User: The target is a CBS domain-containing protein from a Saprospirales bacterium.

Target sequence: MYNCASDPVSKIMTSDVICVSPNQTMEEVERVFNENAINHLPVVNENREILGMVSKSDVYKVSYGLSVFHNRYKKVYNQSLFRSLLVSDVMTENVASLSKDKSIGVAIGIFKENLFRALPIVEDKVVVGIVTPIDIISKCVAP

Starting nanobody, numbered sequentially: DVQLVESGGGLVQPGGSLRLSCAASESISRYRNLAWYRQGPGEQRELVAVIQSKNFAMYADSVKGRFTISRDNAKNMVYLLMSNLRPEDTAVYYCNRIPRKPWGQGTQVTVSS

Folding the sequences together gives this model.
């Protein structure tokens, strides 16, 4: 068993993180997901301090009816819905976050005890990275 | 790591405009987050704008609608177009990436009559 549990989480985190603000629209969020190979966006204030998370699956949940209906009227309605919904309307609040100096073992414990699919990594509340269970699997297992 | 050099600061009157430039020593296409910060007299450095990916920008509330951040990956340049400048915009402006590298010298913007 490869053991990187004592290493700091900053060693495996994605540090070039795209963030969004609570007052941006879900239409903008959908564009960000479509244009980038990412599944999670930290929601931050103007100082990039963590407020919440929004995920690609959150976009799917909002557009759930769209995937069932293909008619013209439903498409127009769903586009209007996206323009009126803000990130703050959809985001998960009260997200766990982890300091960049904490161990990967702590992050594993958080993932094992919670339904979170991504964990924002912070320095004094400022988002400096993101870690997923897949990051741990991929980067802690030697090739 | 990338070297970032700020330029384009100067003295302007209230209501005026300036365009700040940030020249990078290597390709910036590999960086998602490029940003402008500023530090006014006796103040802490604050984030002004971030250009995330090619066309996704975020702004401090104090500059929304007046400032525009942009990037030109072909020329390895980041810009901050500042319009309708106010005395409170007086600061040293710094270009950086996120996660941050050590700060450069910055470029002074002074808004005064």
């Amino acid at each position: 068993m490869y053991n990187c549990a004592s290493d700091p989480v900053s060693k495996i985190m994605t540090s070039d993180v795209i963030c969004v603000s609570p007052n941006q629209t879900m239409e903008e969020v959908e564009r960000v997901f479509n244009e980038n190979a990412i599944n999670h966006l930290p929601v931050v204030n103007e100082n990039r301090e963590i407020l919440g998370m929004v995920s690609k699956s959150d976009v799917y949940k909002v557009s759930y009816g769209l995937s069932v209906f293909h008619n013209r009227y439903k498409k127009v309605y769903n586009q209007s819905l996206f323009r009126s919904l803000l990130v703050s309307d959809v985001m998960t609040e009260n997200v766990a976050s982890l300091s960049k100096d904490k161990s990967i073992g702590v992050a594993i414990g958080i993932f094992k005890e919670n339904l979170f699919r991504a964990l924002p990594i912070v320095e004094d509340k400022v988002v400096v990275g993101i870690v997923t269970p897949i990051d741990i699997i991929s980067k802690c297992v030697a090739p | 790591d990338v070297q970032l050099v700020e330029s384009g600061g100067g003295l302007v009157q209230p209501g005026g405009s300036l365009r700040l430039s940030c020249a990078a020593s290597e390709s910036i296409s590999r960086y998602r987050n490029l940003a402008w910060y500023r530090q006014g007299p006796g103040e802490q450095r604050e984030l002004v704008a971030v250009i995330q990916s090619k066309n996704f920008a975020m702004y401090a509330d104090s500059v929304k609608g007046r400032f525009t951040i942009s990037r030109d990956n072909a020329k390895n340049m980041v810009y901050l177009l500042m319009s309708n400048l106010r005395p409170e915009d007086t600061a040293v402006y710094y270009c950086n990436r996120i996660p941050r590298k050590p700060w450069g010298q910055g470029t002074q913007v002074t808004v005064s009559s």

Model: Every structure and binding outcome here is a computed prediction, not a measurement.

User: The first step is N33H/P99N. The binder's Asn33, in CDR1, hydrogen-bonds to the target's Asp16 and Val17, while Pro99, in CDR3, rests against target Ser15. Is predicted binding tighter or looser?

Model: Far looser, so the starting design remains the parent. No reliable pose emerges. Histidine may not fit asparagine's hydrogen bonds, but either mutation could be responsible.

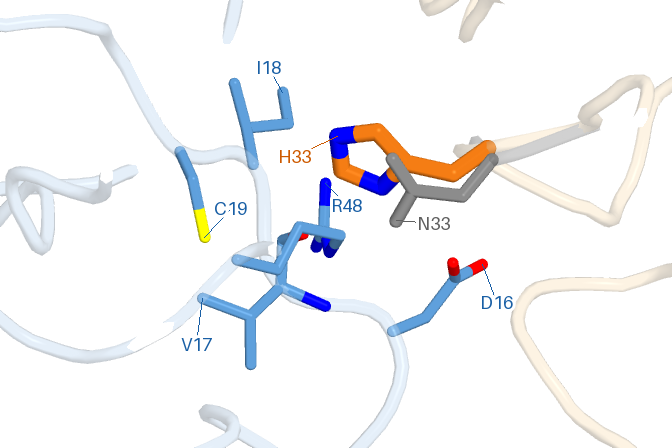
N33H overlaid on the parent's pose near Asp16 and Val17, with the old side chain gray, the new one orange and target residues blue. Each close-up shows one of several predicted models, with close polar atoms joined by dashes; the text counts only contacts that most of the models share.

User: Val50, in CDR2, only grazes the target's Arg48. Can V50W out-bind the parent?

Model: Yes, by a wide predicted margin, and it becomes the parent. Trp50 packs against target Val44 and Arg48 and hydrogen-bonds to the backbone of Glu46. The pose shifts, and the binder's Asn33 replaces Gln52 in bonding to Arg48. The large indole probably fills space valine leaves empty while adding a hydrogen-bond donor.

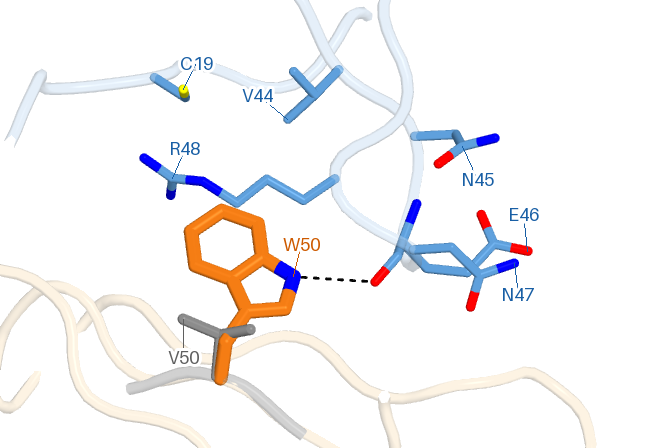
V50W near target Val44, Glu46 and Arg48, with the old binder overlaid on the new pose.

User: Arg100, in CDR3, forms salt bridges with the target's Glu123 and Asp124, plus a backbone hydrogen bond to Glu123. Which binds more tightly, R100Y or the parent?

Model: The parent, as modelled. Tyr100 keeps only packing against Glu123. A neutral ring cannot form salt bridges with this acidic pair, which likely explains the loss.

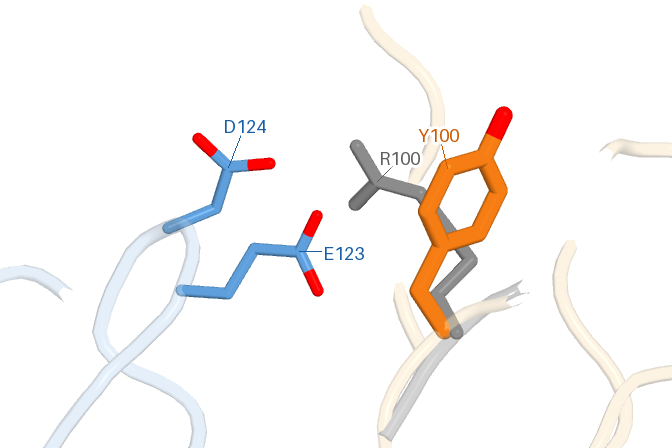
R100Y beside target Glu123 and Asp124.

User: Say we introduce N33E, where asparagine now bonds to the target's Asp16, Val17 and Arg48. Gain, loss or no real change?

Model: A large predicted loss, with no dependable pose. Glutamate is longer, lacks the amide's hydrogen-bond donor and brings negative charge toward Asp16, any of which could disrupt this network.

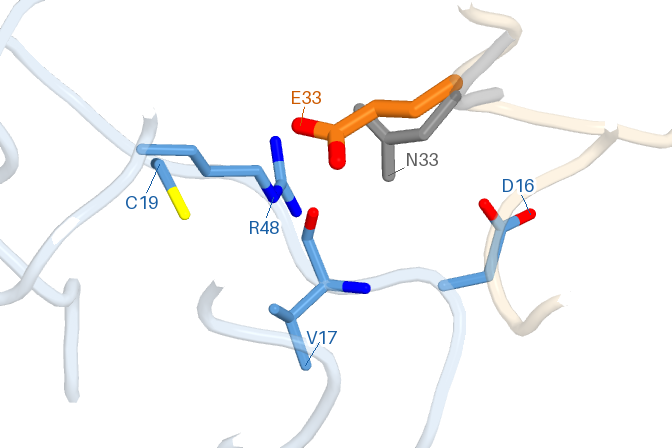
N33E overlaid on the parent's pose near target Asp16, Val17 and Arg48.

User: Pro99 now sits against the target's Ser15 and Val128. Is binding worse or better with P99W?

Model: Much worse in the prediction, which cannot place the binder with confidence. Tryptophan may be too bulky here, and CDR3 may depend on proline's rigidity.

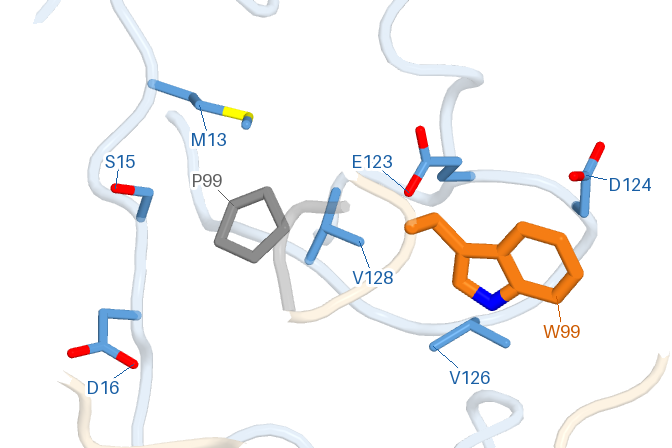
P99W overlaid on the parent's pose near target Ser15 and Val128.

User: Tyr31, in CDR1, brushes the target's Asp16, and Phe56, in CDR2, packs against target Val20 and Gln24. Should I expect Y31S/F56N to boost binding?

Model: No, expect a steep decline. Ser31 still brushes Asp16, Asn56 only skims target Cys19, and the binder's Met58 leaves target Glu46. Losing hydrophobic cover over Val20 is a plausible cause, though the mutations are not separated.

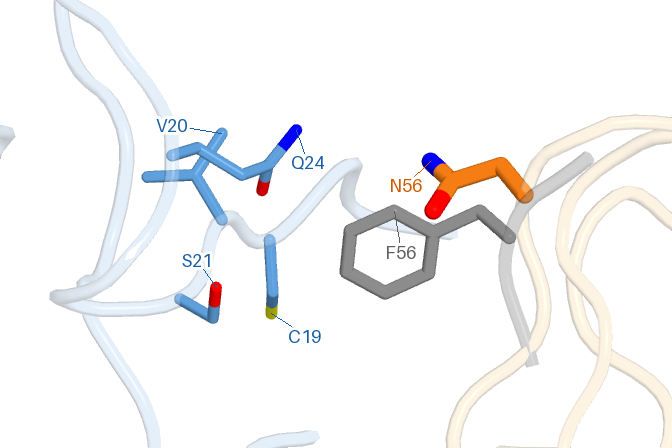
F56N near target Cys19, Val20 and Gln24.

User: Does Y31F, at that same light contact with target Asp16, bind more tightly or more loosely?

Model: Neither; predicted binding is about the same, and the parent stays. Phe31 touches Asp16 just as lightly, so the hydroxyl seems to add little.

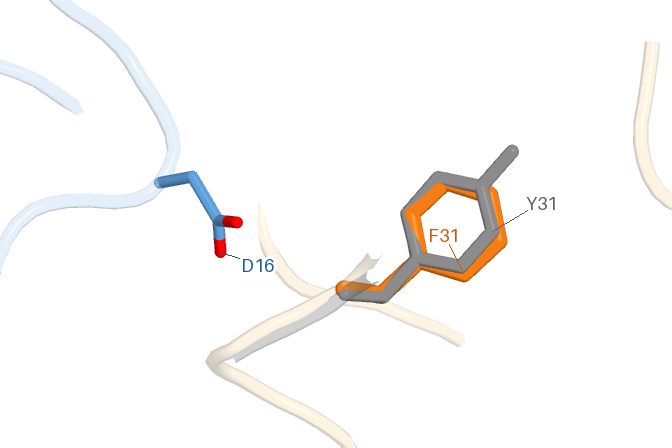
Y31F beside target Asp16.

User: N33G/Y59F removes the amide bonding to target Asp16, Val17 and Arg48, and alters a CDR2 tyrosine that grazes target Glu46. Can it out-bind the parent?

Model: No, it is predicted to fall far short, without a credible pose. Glycine has no side chain to make those bonds, which fits the earlier losses at 33, although Y59F may contribute.

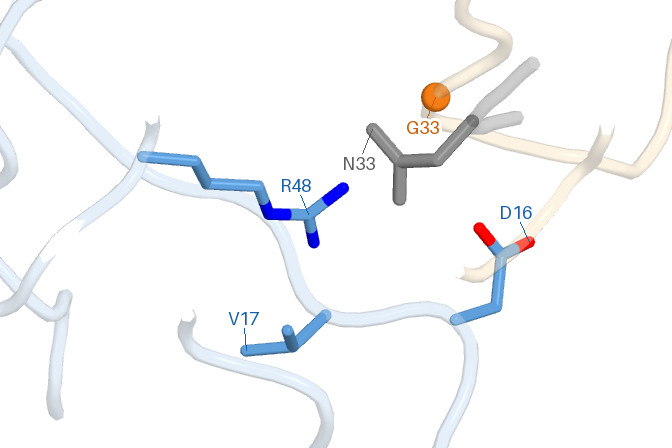
N33G near target Asp16, Val17 and Arg48.

User: W50V/P99A replaces the tryptophan against target Val44, Glu46 and Arg48, and the proline against Ser15 and Val128. Which binds more tightly, variant or parent?

Model: The parent, by far, in the prediction. The variant has no trustworthy pose. Losing the indole probably costs much, but the starting design docks with Val50, so Ala99 likely hurts too.

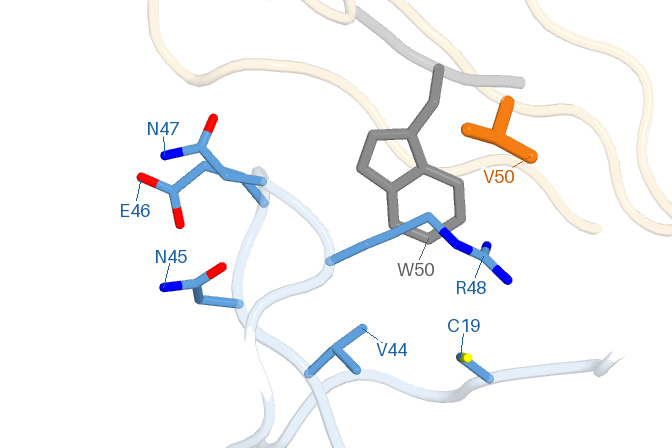
W50V near target Val44, Glu46 and Arg48.

User: Say we try W50V/R100K, changing that tryptophan and the arginine paired with target Glu123 and Asp124. Gain, loss or no real change?

Model: A large computed loss. Val50 hardly reaches target Arg48, and Lys100 makes no lasting contact. Positive charge alone may not secure the salt bridges, but the tryptophan's removal confounds that reading.

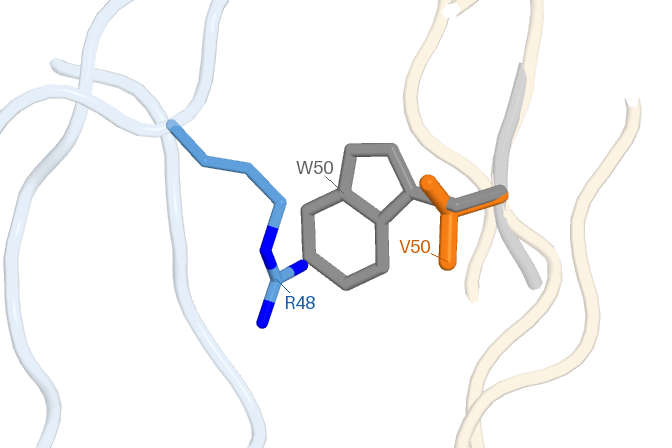
W50V near target Arg48, with the old binder overlaid on the new pose.

User: Tyr31 and Tyr59 only graze the target's Asp16 and Glu46, respectively. Is binding worse or better with Y31F/Y59S?

Model: Better, as predicted, and this becomes the parent. Both new residues still touch only lightly, but the binder's Gln52 gains packing against target Cys19, and its Asp61 gains a backbone hydrogen bond to target Asn47. Since Y31F alone ties, Y59S probably drives the gain, perhaps by letting its neighbors settle closer.

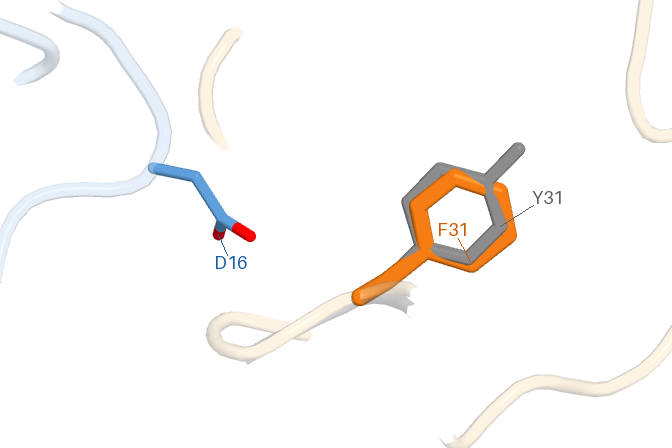
Y31F beside target Asp16.

User: Arg32, in CDR1, packs against target Ile18 and hydrogen-bonds to Asp16 through both backbone and side chain. Should I expect R32I to boost binding?

Model: No, expect little change, so Arg32 stays. Ile32 keeps the backbone bond and packs against Asp16 and Ile18, suggesting that the charge is dispensable.

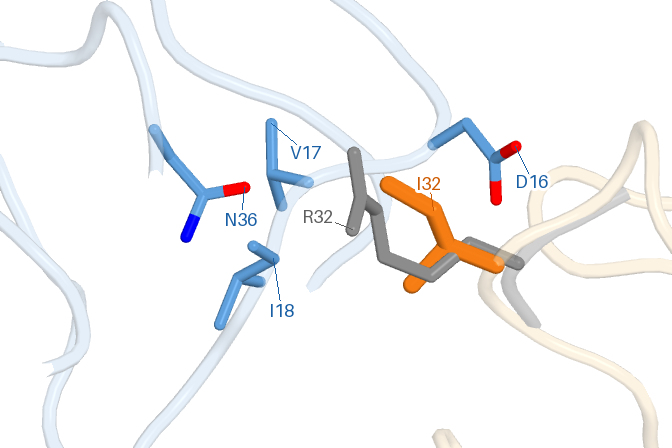
R32I near target Asp16 and Ile18.

User: W50V/P99L swaps the tryptophan at target Val44, Glu46 and Arg48, and the proline at Ser15 and Val128. Does it bind more tightly or more loosely?

Model: Far more loosely, by prediction, and its pose is uncertain. Leucine is hydrophobic but cannot constrain the backbone as proline does, which may compound the loss of the indole.

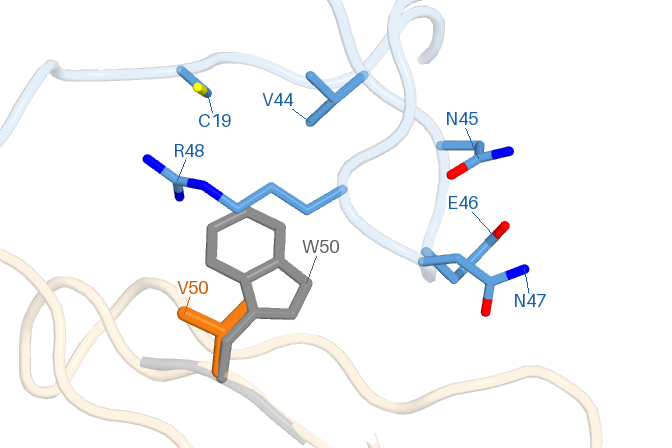
W50V overlaid on the parent's pose near target Val44, Glu46 and Arg48.

User: Phe56 now packs against the target's Val20. Can F56L out-bind the parent?

Model: No, it ties in the prediction, and Phe56 stays. Leu56 lightly touches target Cys19, Val20 and Gln24. An aromatic ring appears unnecessary, and a smaller hydrophobic group may suffice.

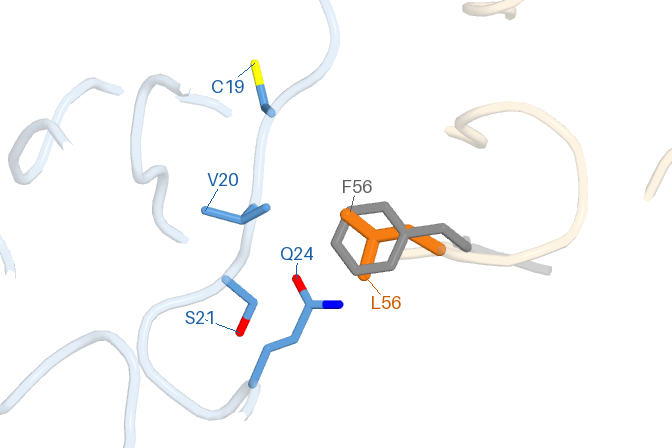
F56L near target Cys19, Val20 and Gln24.

User: P99T changes only the proline against target Ser15 and Val128. Which binds more tightly, variant or parent?

Model: The parent is predicted to. Thr99 keeps Ser15 but loses Val128. The binder's Arg32 gains a hydrogen bond to target Asn36, but Arg100 loses its salt bridge to Asp124 and Gln52 its packing against Cys19. Proline may therefore help position the neighboring arginine.

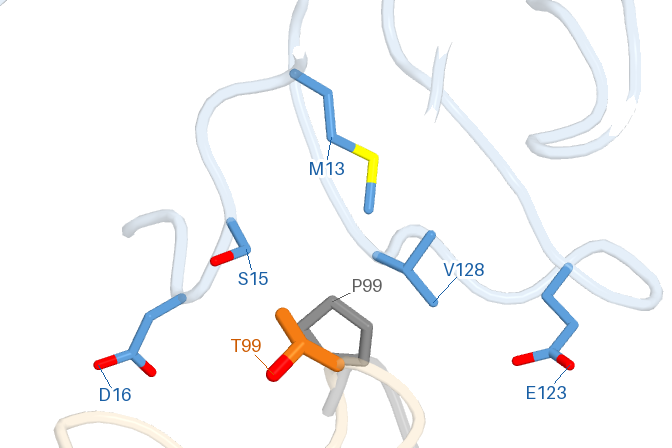
P99T near target Ser15, Glu123 and Val128.

User: Say we make W50E/S59Y, replacing the tryptophan at target Val44, Glu46 and Arg48, and the serine grazing Glu46. Gain, loss or no real change?

Model: A large predicted loss, with no convincing pose. An earlier parent docks with Tyr59, so Glu50 is the likelier cause. It could pair with Arg48, but it gives up the indole's packing and puts negative charge near Glu46.

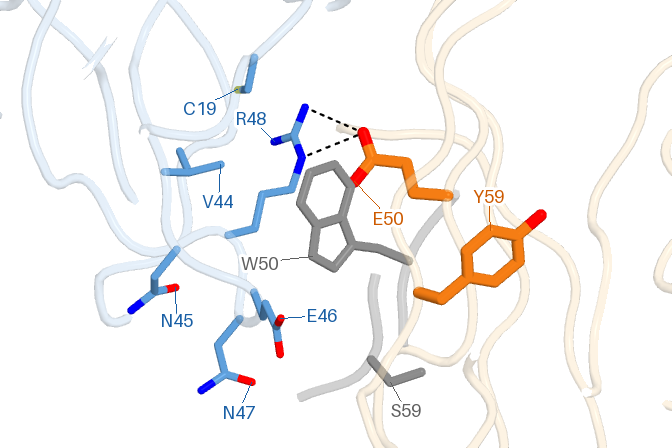
W50E/S59Y near target Val44, Glu46 and Arg48.

User: Phe31 brushes the target's Asp16, while Arg32 bonds to it and packs against Ile18. Is binding worse or better with F31H/R32T?

Model: Worse, as modelled. His31 skims target Asp16 and Asn36, Thr32 only skims Asp16, and the binder's Asn33 loses its bonds to Asp16 and Arg48. CDR1 seems to loosen, though neither mutation can be singled out.

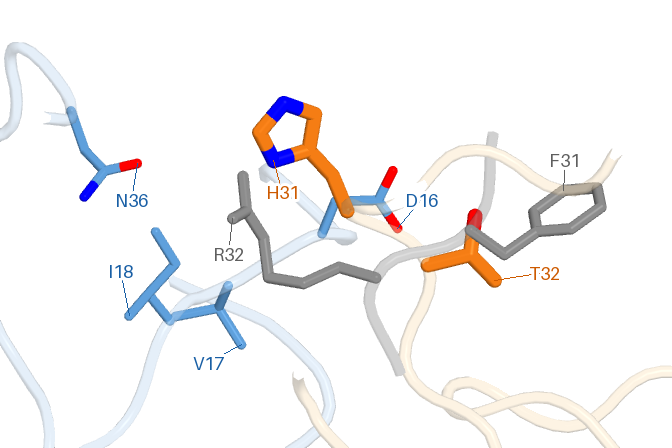
F31H/R32T near target Asp16, Ile18 and Asn36.

User: Ile98, in CDR3, packs against the target's Arg48, Val126 and Val128. Should I expect I98L to boost binding?

Model: No, expect about the same, so Ile98 stays. Leu98 loses Val128 but keeps Arg48 and Val126, apparently enough for a similar hydrophobic fit.

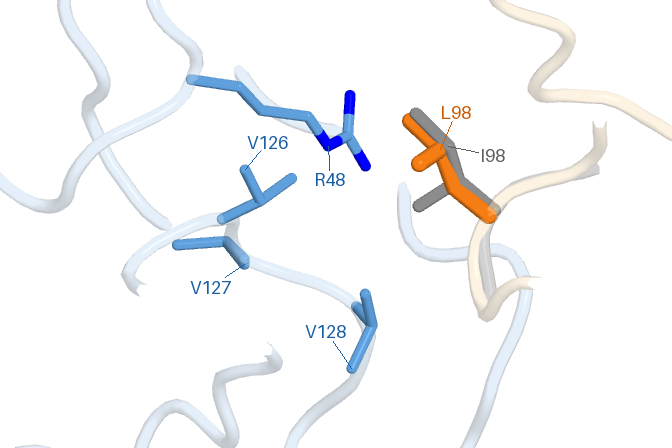
I98L near target Arg48, Val126 and Val128.

User: Which design is best overall?

Model: The one carrying Y31F/V50W/Y59S. It is predicted to bind far better than the starting design, with a confidently modelled interface.

Final sequence: DVQLVESGGGLVQPGGSLRLSCAASESISRFRNLAWYRQGPGEQRELVAWIQSKNFAMSADSVKGRFTISRDNAKNMVYLLMSNLRPEDTAVYYCNRIPRKPWGQGTQVTVSS

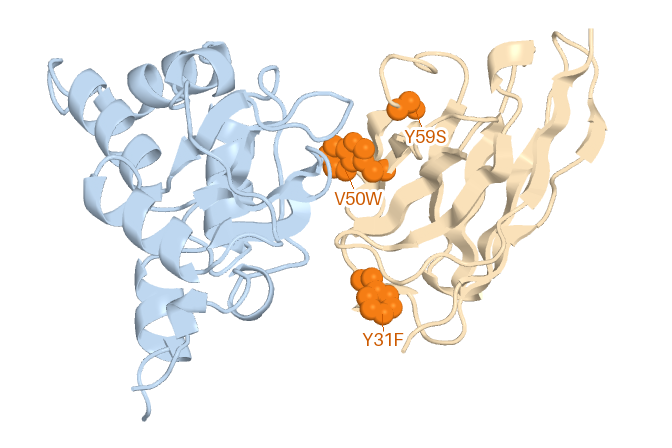
The final complex, with the target pale blue, the binder pale orange and the side chains that differ from the start as orange spheres.

User: What does this target want from a binder?

Model: The predictions favor tryptophan at binder position 50, covering target Val44 and Arg48 and bonding to the Glu46 backbone. They favor Asn33 for its hydrogen bonds to target Asp16, Val17 and Arg48, Pro99 against Ser15 and Val128, and Arg100 for salt bridges to Glu123 and Asp124.

Around this core, binder position 32 accepts arginine or isoleucine against target Ile18, 56 accepts phenylalanine or leucine near Val20, and 98 accepts isoleucine or leucine against Val126. Tyrosine and phenylalanine serve equally at 31, while serine is preferred to tyrosine at 59, at least alongside Phe31.

The predictions argue against shrinking Trp50, replacing Asn33 or Pro99, or removing the charge at 100. Acidic residues at 33 or 50 also look unfavorable despite the nearby Arg48, as does a small polar residue at 56, though the evidence on Glu50 and Asn56 comes only from paired mutations.